The target is a bacterial DUF3343 domain-containing protein. Its site combines a helical face, neighbouring strands and a loop, and the binder is an antibody Fv.

Target sequence: MTTHNDCVVLVESVSHALGAEKIIKDAGIGCKLIHVPRHLSSDCGICLRFRAEDRQRVETLLRGKLHFFEIKLL

Starting design: VH: QVQLQESGPGLVKPSQTLSLTCSFSGFSLSDDQVMVGWIRQPSGKGLEWLAYIQDDDSTAYNPSLKSRLTISKDTSKNQVSLKITSVTAADTAVYFCARVHYLVIDYWGQGTLVTVSS VL: DIQMTQSTSSLSASVGDRVTITCRASQRINGILAWYQQKPGKAVKLLIYYANNLQSGVPSRFSGSGSGTDYTLTISSLQQEDFATYFCQQFNIYPVTFGQGTKLEIK

The predicted pose of the binder on its target:
């Protein structure tokens, strides 16, 4: 059983994941560090889960702060 | 001060269900990025991860033990429990409860020995 | 599953020695690795997380390094209380897996 209302931020390293988590939470958006789901591919096995309704806000926040990330539907 | 303490039956007969309880203090499952889970160590062997549970009832289980494992929580008591069905001698081990924070196991209980024997 | 291999199961050393313990992953784990200390009758203790970060309260003589598939734990000057078994653990990919351990014994 999966929920279709979440997205993940894929990053290159744990340091980038922790940095992104702080940026997102400081903006008042809920997120959680999780293992990358089996249906997604990433060199870093850790990513951030957040609600899909926040996708555009998260993308905007991170684009100014991170050089590389991907947002995928969970 | 973060503490976790395992409680178990000591001795279980083959084919029965093994039930373990972890009582913890100094943190809550509702704390951000926290999970609680179980690891075991058979005598003279390596550590084997069993299961984790989060406050939102998300769970993860070691696939090698498949449907024999059930992890659960009791939020009012700060407890997490593990059941292992249909035990055999291979389930004899020291069982550890552990806290996971930001996906890192940062605190372990002292462990409790469970022996499966007739 | 990612297999974690500690090639040395037992290692003898003296107080004051510099000790290295190695851990190899069967595939790349991107530094998503921890080191633990286990002593009989005591709770397992986290030493190093994310390959090279020292856990709060752990003495600075402990350090971690490595990348890709090869990782090391170093104790720069061994103390009497450091005789224990040391495990590595990856958590890059489920299932979480541990090395088989390296027992550090007094020479």
């Amino acid at each position: 059983m999966t929920t279709h209302n979440d997205c993940v931020v894929l990053v290159e390293s744990v340091s980038h994941a922790l940095g992104a988590e702080k940026i997102i939470k400081d903006a008042g958006i809920g997120c959680k560090l999780i293992h990358v789901p089996r249906h997604l591919s990433s060199d870093c096995g850790i990513c951030l889960r957040f609600r899909a309704e926040d996708r555009q806000r998260v993308e905007t926040l991170l684009r100014g702060k991170l050089h590389f990330f991907e947002i995928k539907l969970l | 001060q973060v503490q976790l303490q395992e409680s178990g039956p000591g001795l279980v007969k083959p084919s029965q269900t093994l039930s373990l309880t972890c009582s913890f203090s100094g943190f809550s499952l509702s704390d951000d990025q926290v999970m609680v889970g179980w690891i075991r160590q058979p005598s003279g062997k390596g550590l084997e991860w069993l299961a984790y549970i989060q406050d939102d009832d998300s769970t993860a289980y070691n696939p090698s033990l498949k449907s024999r494992l059930t992890i659960s929580k009791d939020t009012s008591k700060n407890q997490v429990s593990l059941k292992i069905t249909s035990v055999t001698a291979a389930d004899t081990a020291v069982y550890f409860c552990a806290r996971v924070h930001y996906l890192v196991i940062d605190y372990w209980g002292q462990g409790t020995l469970v022996t499966v024997s007739s | 599953d990612i297999q974690m291999t500690q090639s040395t199961s037992s290692l003898s050393a003296s107080v004051g020695d510099r000790v290295t313990i190695t851990c190899r992953a069967s595939q790349r784990i991107n530094g998503i690795l921890a080191w633990y200390q286990q002593k009989p009758g005591k709770a397992v203790k986290l030493l190093i997380y994310y390959a090279n970060n020292l856990q709060s309260g752990v003495p600075s003589r402990f350090s971690g390094s490595g990348s890709g598939t090869d990782y090391t734990l170093t104790i720069s000057s061994l103390q009497q209380e450091d005789f224990a078994t040391y495990f590595c653990q990856q958590f890059n990919i489920y299932p979480v897996t541990f090395g088989q351990g390296t027992k550090l014994e007094i020479k």

All structures and binding effects here are model predictions, so experiments might show something different. Binder residues carry H: (heavy) or L: (light), target residues have no prefix, and numbering is sequential along each chain. The parent is the best design so far.

## Trial 1

L:I32L/L:F91W leaves predicted binding about level with the parent, which stays. The leucine keeps the contacts with V14 and I46 and adds G45. The tryptophan retains the backbone hydrogen bond to H35 and trades I46 packing for packing and another hydrogen bond with H35. Gains and losses may cancel.

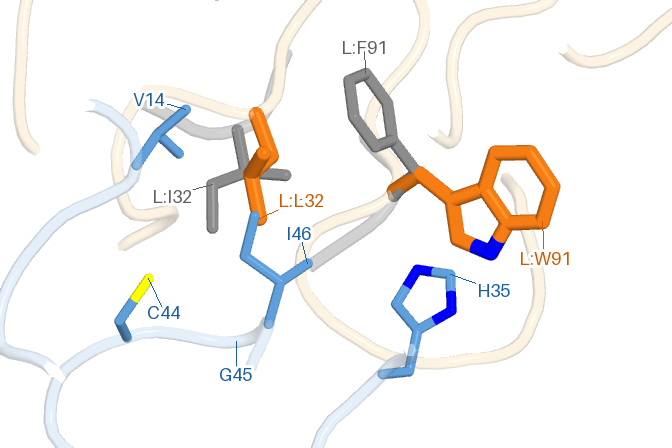
L:I32L/L:F91W near V14, H35 and I46, with old side chains gray, new ones orange and target residues blue. Throughout, dashed lines are the polar contacts of just the one model drawn; the text counts only contacts that most of the models share.

## Trial 2

The mutations are H:Y102K/L:Y50V, and the predicted outcome is essentially no change. Lysine turns a hydrogen bond with E21 into a salt bridge but sits near the positive K25. Valine still touches V14 but loses L18 and I46, possibly offsetting any electrostatic benefit. Neither is kept.

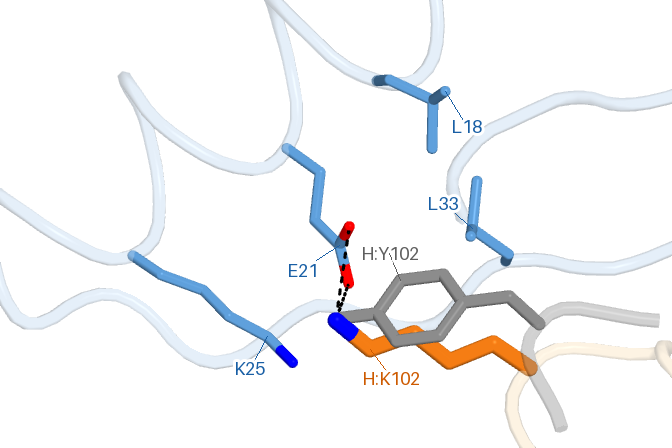
H:Y102K beside E21, K25 and L33.

## Trial 3

If the binder takes on H:Y102R/L:F91Y, binding is expected to improve. Arginine replaces the hydrogen bond to E21 with a salt bridge and still rests against L33, though near K25. L:Y91 keeps the backbone bond to H35 but loses I46, and H:Q54 lets go of K32. The salt bridge plausibly helps, but neither mutation is tested alone. Both enter the parent.

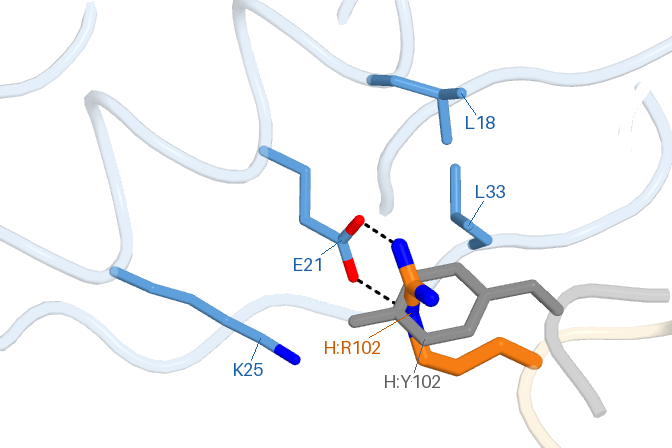
H:Y102R beside E21, K25 and L33.

## Trial 4

With H:L103W, predicted binding gets worse. Leucine nestles among L33, I34, H35 and I46, whereas tryptophan packs only against H35 and hydrogen bonds to the L33 backbone. The pose shifts, separating H:R102 from L33 and L:N30 from D43. The ring is probably too bulky, and leucine stays.

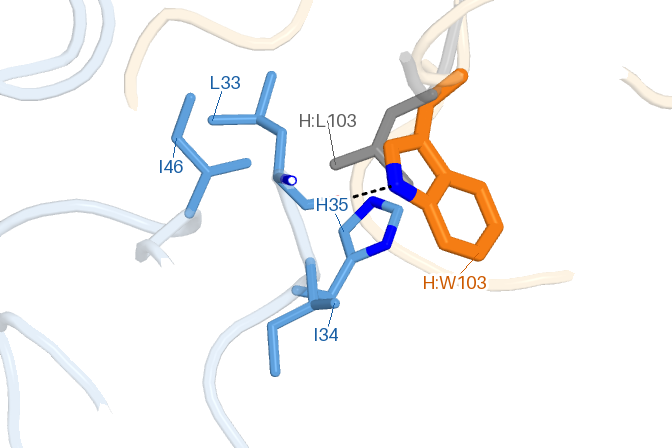
H:L103W among L33, I34, H35 and I46.

## Trial 5

The takeaway for H:Q33W/L:N92F is that modelled binding deteriorates sharply. In the parent, H:Q33 lies against K32 and hydrogen bonds to the L33 backbone, while L:N92 bonds to the G45 backbone. The variant has no reliable pose, so its contacts are unknown, but large aromatics may be poor substitutes for these amides. The pair is dropped.

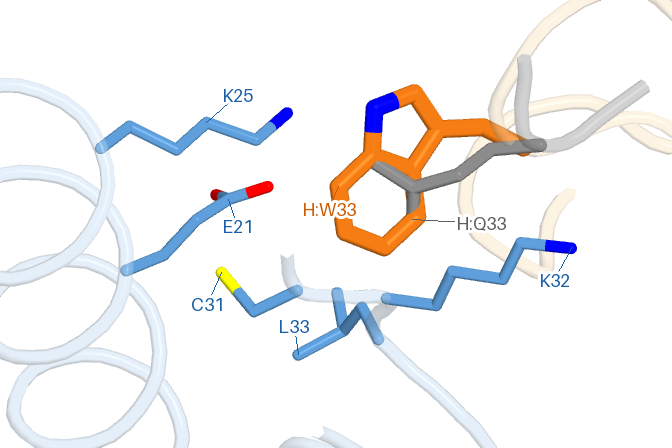
H:Q33W near C31, K32 and L33.

## Trial 6

H:L103K sends predicted binding far below the parent's. The binder can no longer be placed with confidence. A likely reason is the cost of burying a charge in the largely hydrophobic patch between L33 and I46, so leucine remains.

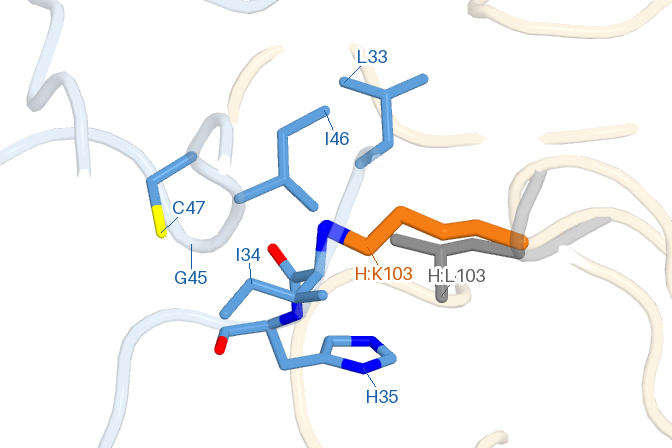
H:L103K laid onto the parent's pose, near L33, I34, H35 and I46.

## Trial 7

The mutation is H:Q33N, and the computed outcome is an improvement. Asparagine, one methylene shorter, preserves both the K32 packing and the bond to the L33 backbone. H:Q54 regains its hydrogen bond to K32, and H:R102 no longer sits close to K25. The shorter amide may let its neighbours settle more comfortably. It joins the parent.

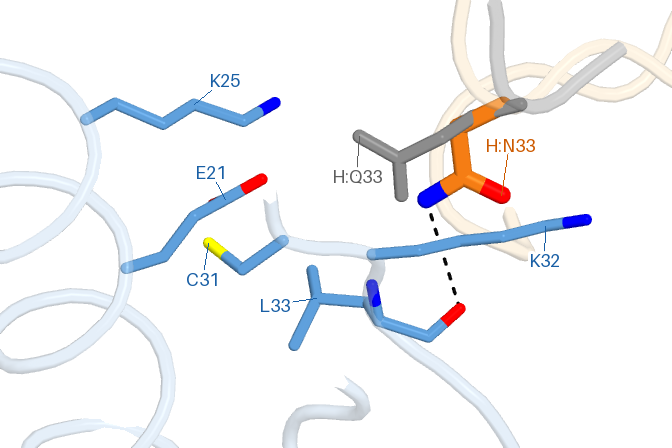
H:Q33N near K25, K32 and L33.

## Trial 8

If the binder takes on H:Q54W/L:Y94H, its engagement is predicted to be impaired. Tryptophan gives up the hydrogen bond to K32 and finds no lasting contact, while histidine packs against H35 as the tyrosine does. That points tentatively to the heavy-chain mutation, and neither is kept.

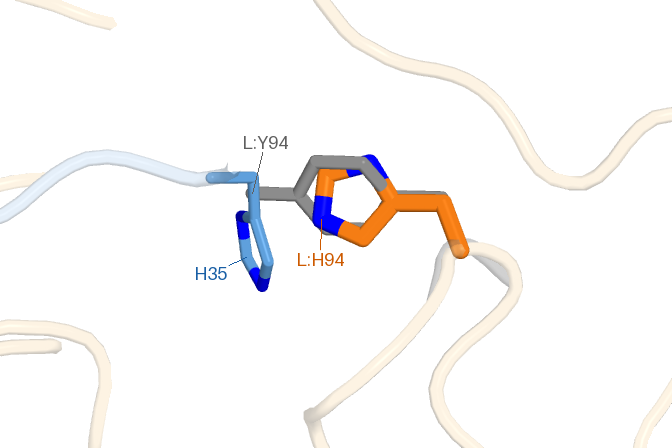
L:Y94H next to the target's H35.

## Trial 9

When it comes to L:N30T/L:Y50D, modelled binding gets worse. The binder adopts a different pose, with L:T30 bonding to S15 where asparagine reaches the D43 backbone. Aspartate holds none of the tyrosine's contacts with V14, L18 and I46, a nonpolar surface that probably suits a small charged group poorly. The parent stands.

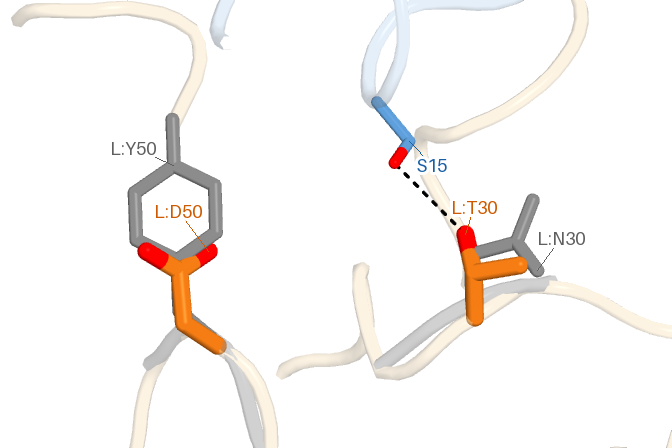
L:N30T/L:Y50D with S15, the parent laid onto the new pose.

## Trial 10

For H:R102D/L:Y94V, the takeaway is a large predicted loss of binding. Aspartate still touches L33 but puts a negative charge beside E21, where arginine forms a salt bridge. Valine keeps the H35 contact, making repulsion the likelier cause. Added links from H:N33 to E21 and H:D56 to R49 do not rescue the pair, which is discarded.

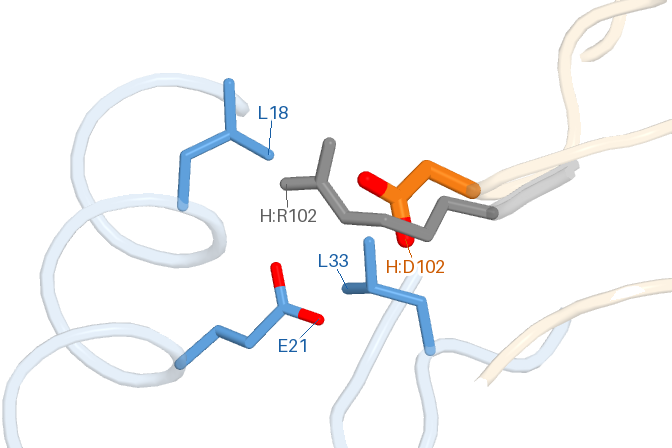
H:R102D beside L18, E21 and L33.

## Trial 11

H:R102N/L:I32V takes computed binding far below the parent's. In a different pose, asparagine loses both E21 and L33, while valine touches V14 and S15 instead of V14, G45 and I46. Both side chains may be too short, and the charge pairing is gone as well. Neither carries forward.

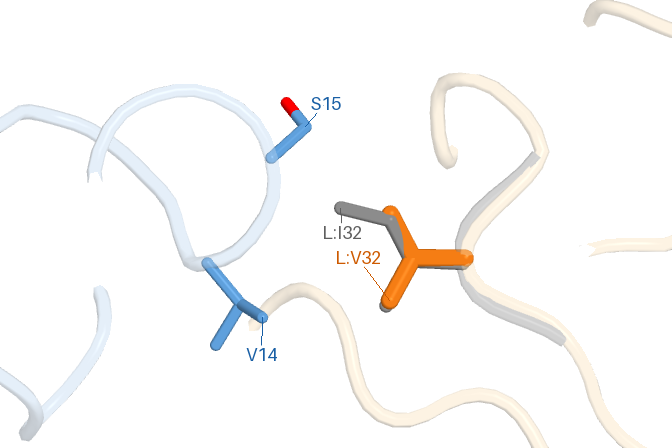
L:I32V near V14 and S15, the parent laid onto the new pose.

## Trial 12

The mutations are L:Y50H/L:N92V, and the predicted outcome is a steep decline. No dependable pose emerges. Histidine may cover V14, L18 and I46 less well than tyrosine, and valine's side chain cannot hydrogen bond to G45, but their effects cannot be separated. The parent is retained.

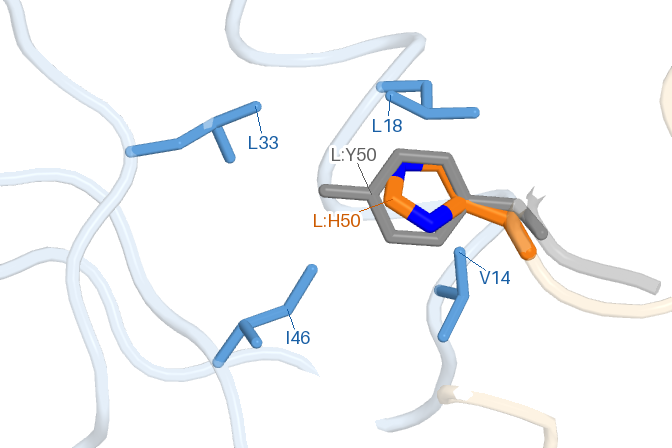
L:Y50H near V14, L18 and I46.

## Trial 13

If the binder takes on H:D32I/L:Y91Q, binding is expected to suffer badly. Isoleucine exchanges the salt bridge to K25 for a glancing contact with C31, and H:R102 again lies near K25. Glutamine keeps the backbone bond to H35. Losing the acid seems the clearer cost, although the missing ring could also matter. Both are dropped.

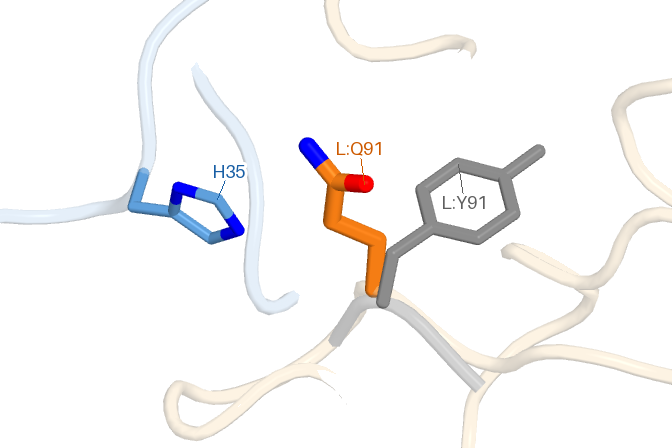
L:Y91Q next to the target's H35.

## Trial 14

With H:R102Y/L:N92L, predicted binding gets much worse. The pose is too uncertain to read, but these side chains can form neither the E21 salt bridge nor the G45 hydrogen bond. The starting design docks with H:Y102, which casts some suspicion on L:N92L. The parent is unchanged.

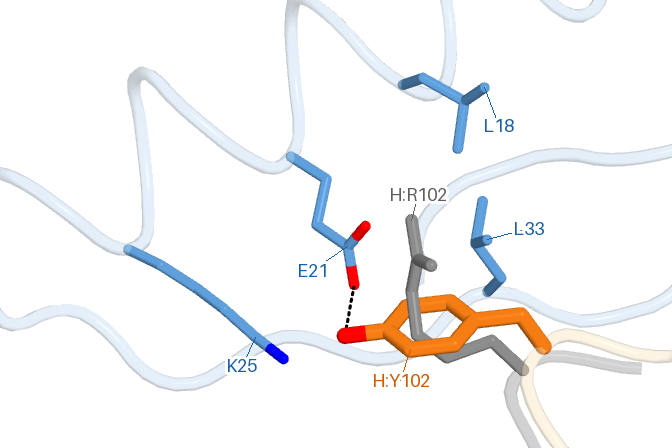
H:R102Y beside E21, K25 and L33.

## Trial 15

The takeaway for H:M35Q/L:I93R is that predicted binding improves. L:I93 has no steady partner, whereas arginine hydrogen bonds to the backbone of S42 and D43. Its reach and multiple donors probably explain the gain, which comes despite H:Q54 losing K32. Neither H:M35 nor H:Q35 consistently touches the target, though an indirect effect is possible. Both mutations are kept.

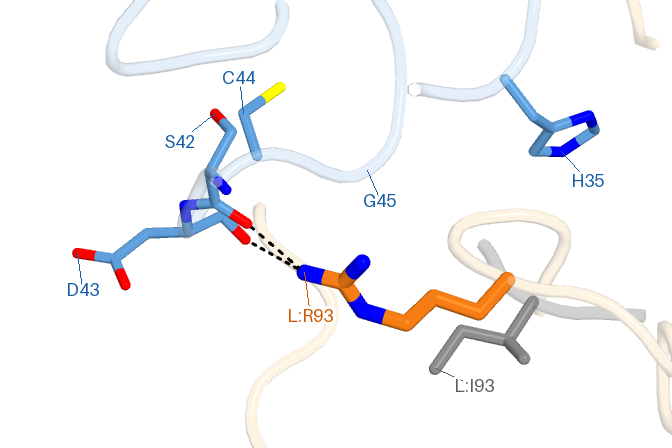
L:I93R beside S42, D43, C44 and G45.

## What the target wants

The best design overall carries H:Q33N/H:M35Q/H:Y102R/L:F91Y/L:I93R. It is predicted to bind far better than the start, with a confidently modelled interface.

Final design: VH: QVQLQESGPGLVKPSQTLSLTCSFSGFSLSDDNVQVGWIRQPSGKGLEWLAYIQDDDSTAYNPSLKSRLTISKDTSKNQVSLKITSVTAADTAVYFCARVHRLVIDYWGQGTLVTVSS VL: DIQMTQSTSSLSASVGDRVTITCRASQRINGILAWYQQKPGKAVKLLIYYANNLQSGVPSRFSGSGSGTDYTLTISSLQQEDFATYFCQQYNRYPVTFGQGTKLEIK

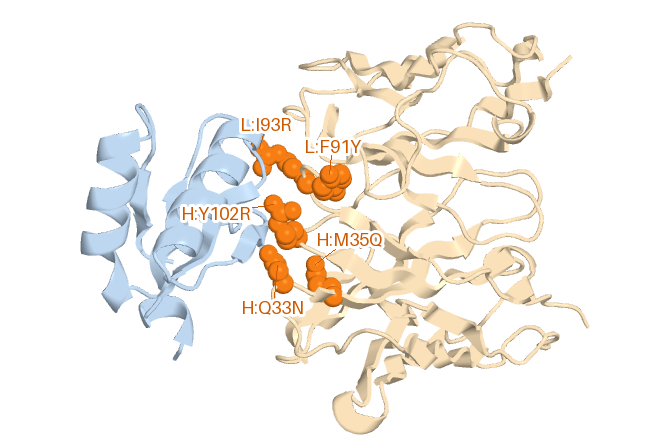
The final complex, with the target pale blue, the binder pale orange and mutated side chains as orange spheres.

The predictions favor a hydrophobic centre, with H:L103 against L33, I34, H35 and I46, L:I32 and L:Y50 over V14 and I46, and L:Y94 against H35. Along the helix they favor complementary charges, H:R102 for E21 and H:D32 for K25. The target's accessible backbone calls for polar side chains: short amides at H:N33, L:N30 and L:N92, and a long donor at L:R93. L:Y91 holds H35 through its own backbone.

They argue most directly against a bulky ring or a positive charge in place of H:L103. From paired mutations, and so less firmly, they also disfavor an acid facing E21, removing the acid facing K25, smaller polar replacements for L:Y50, and hydrophobic replacements for L:N92.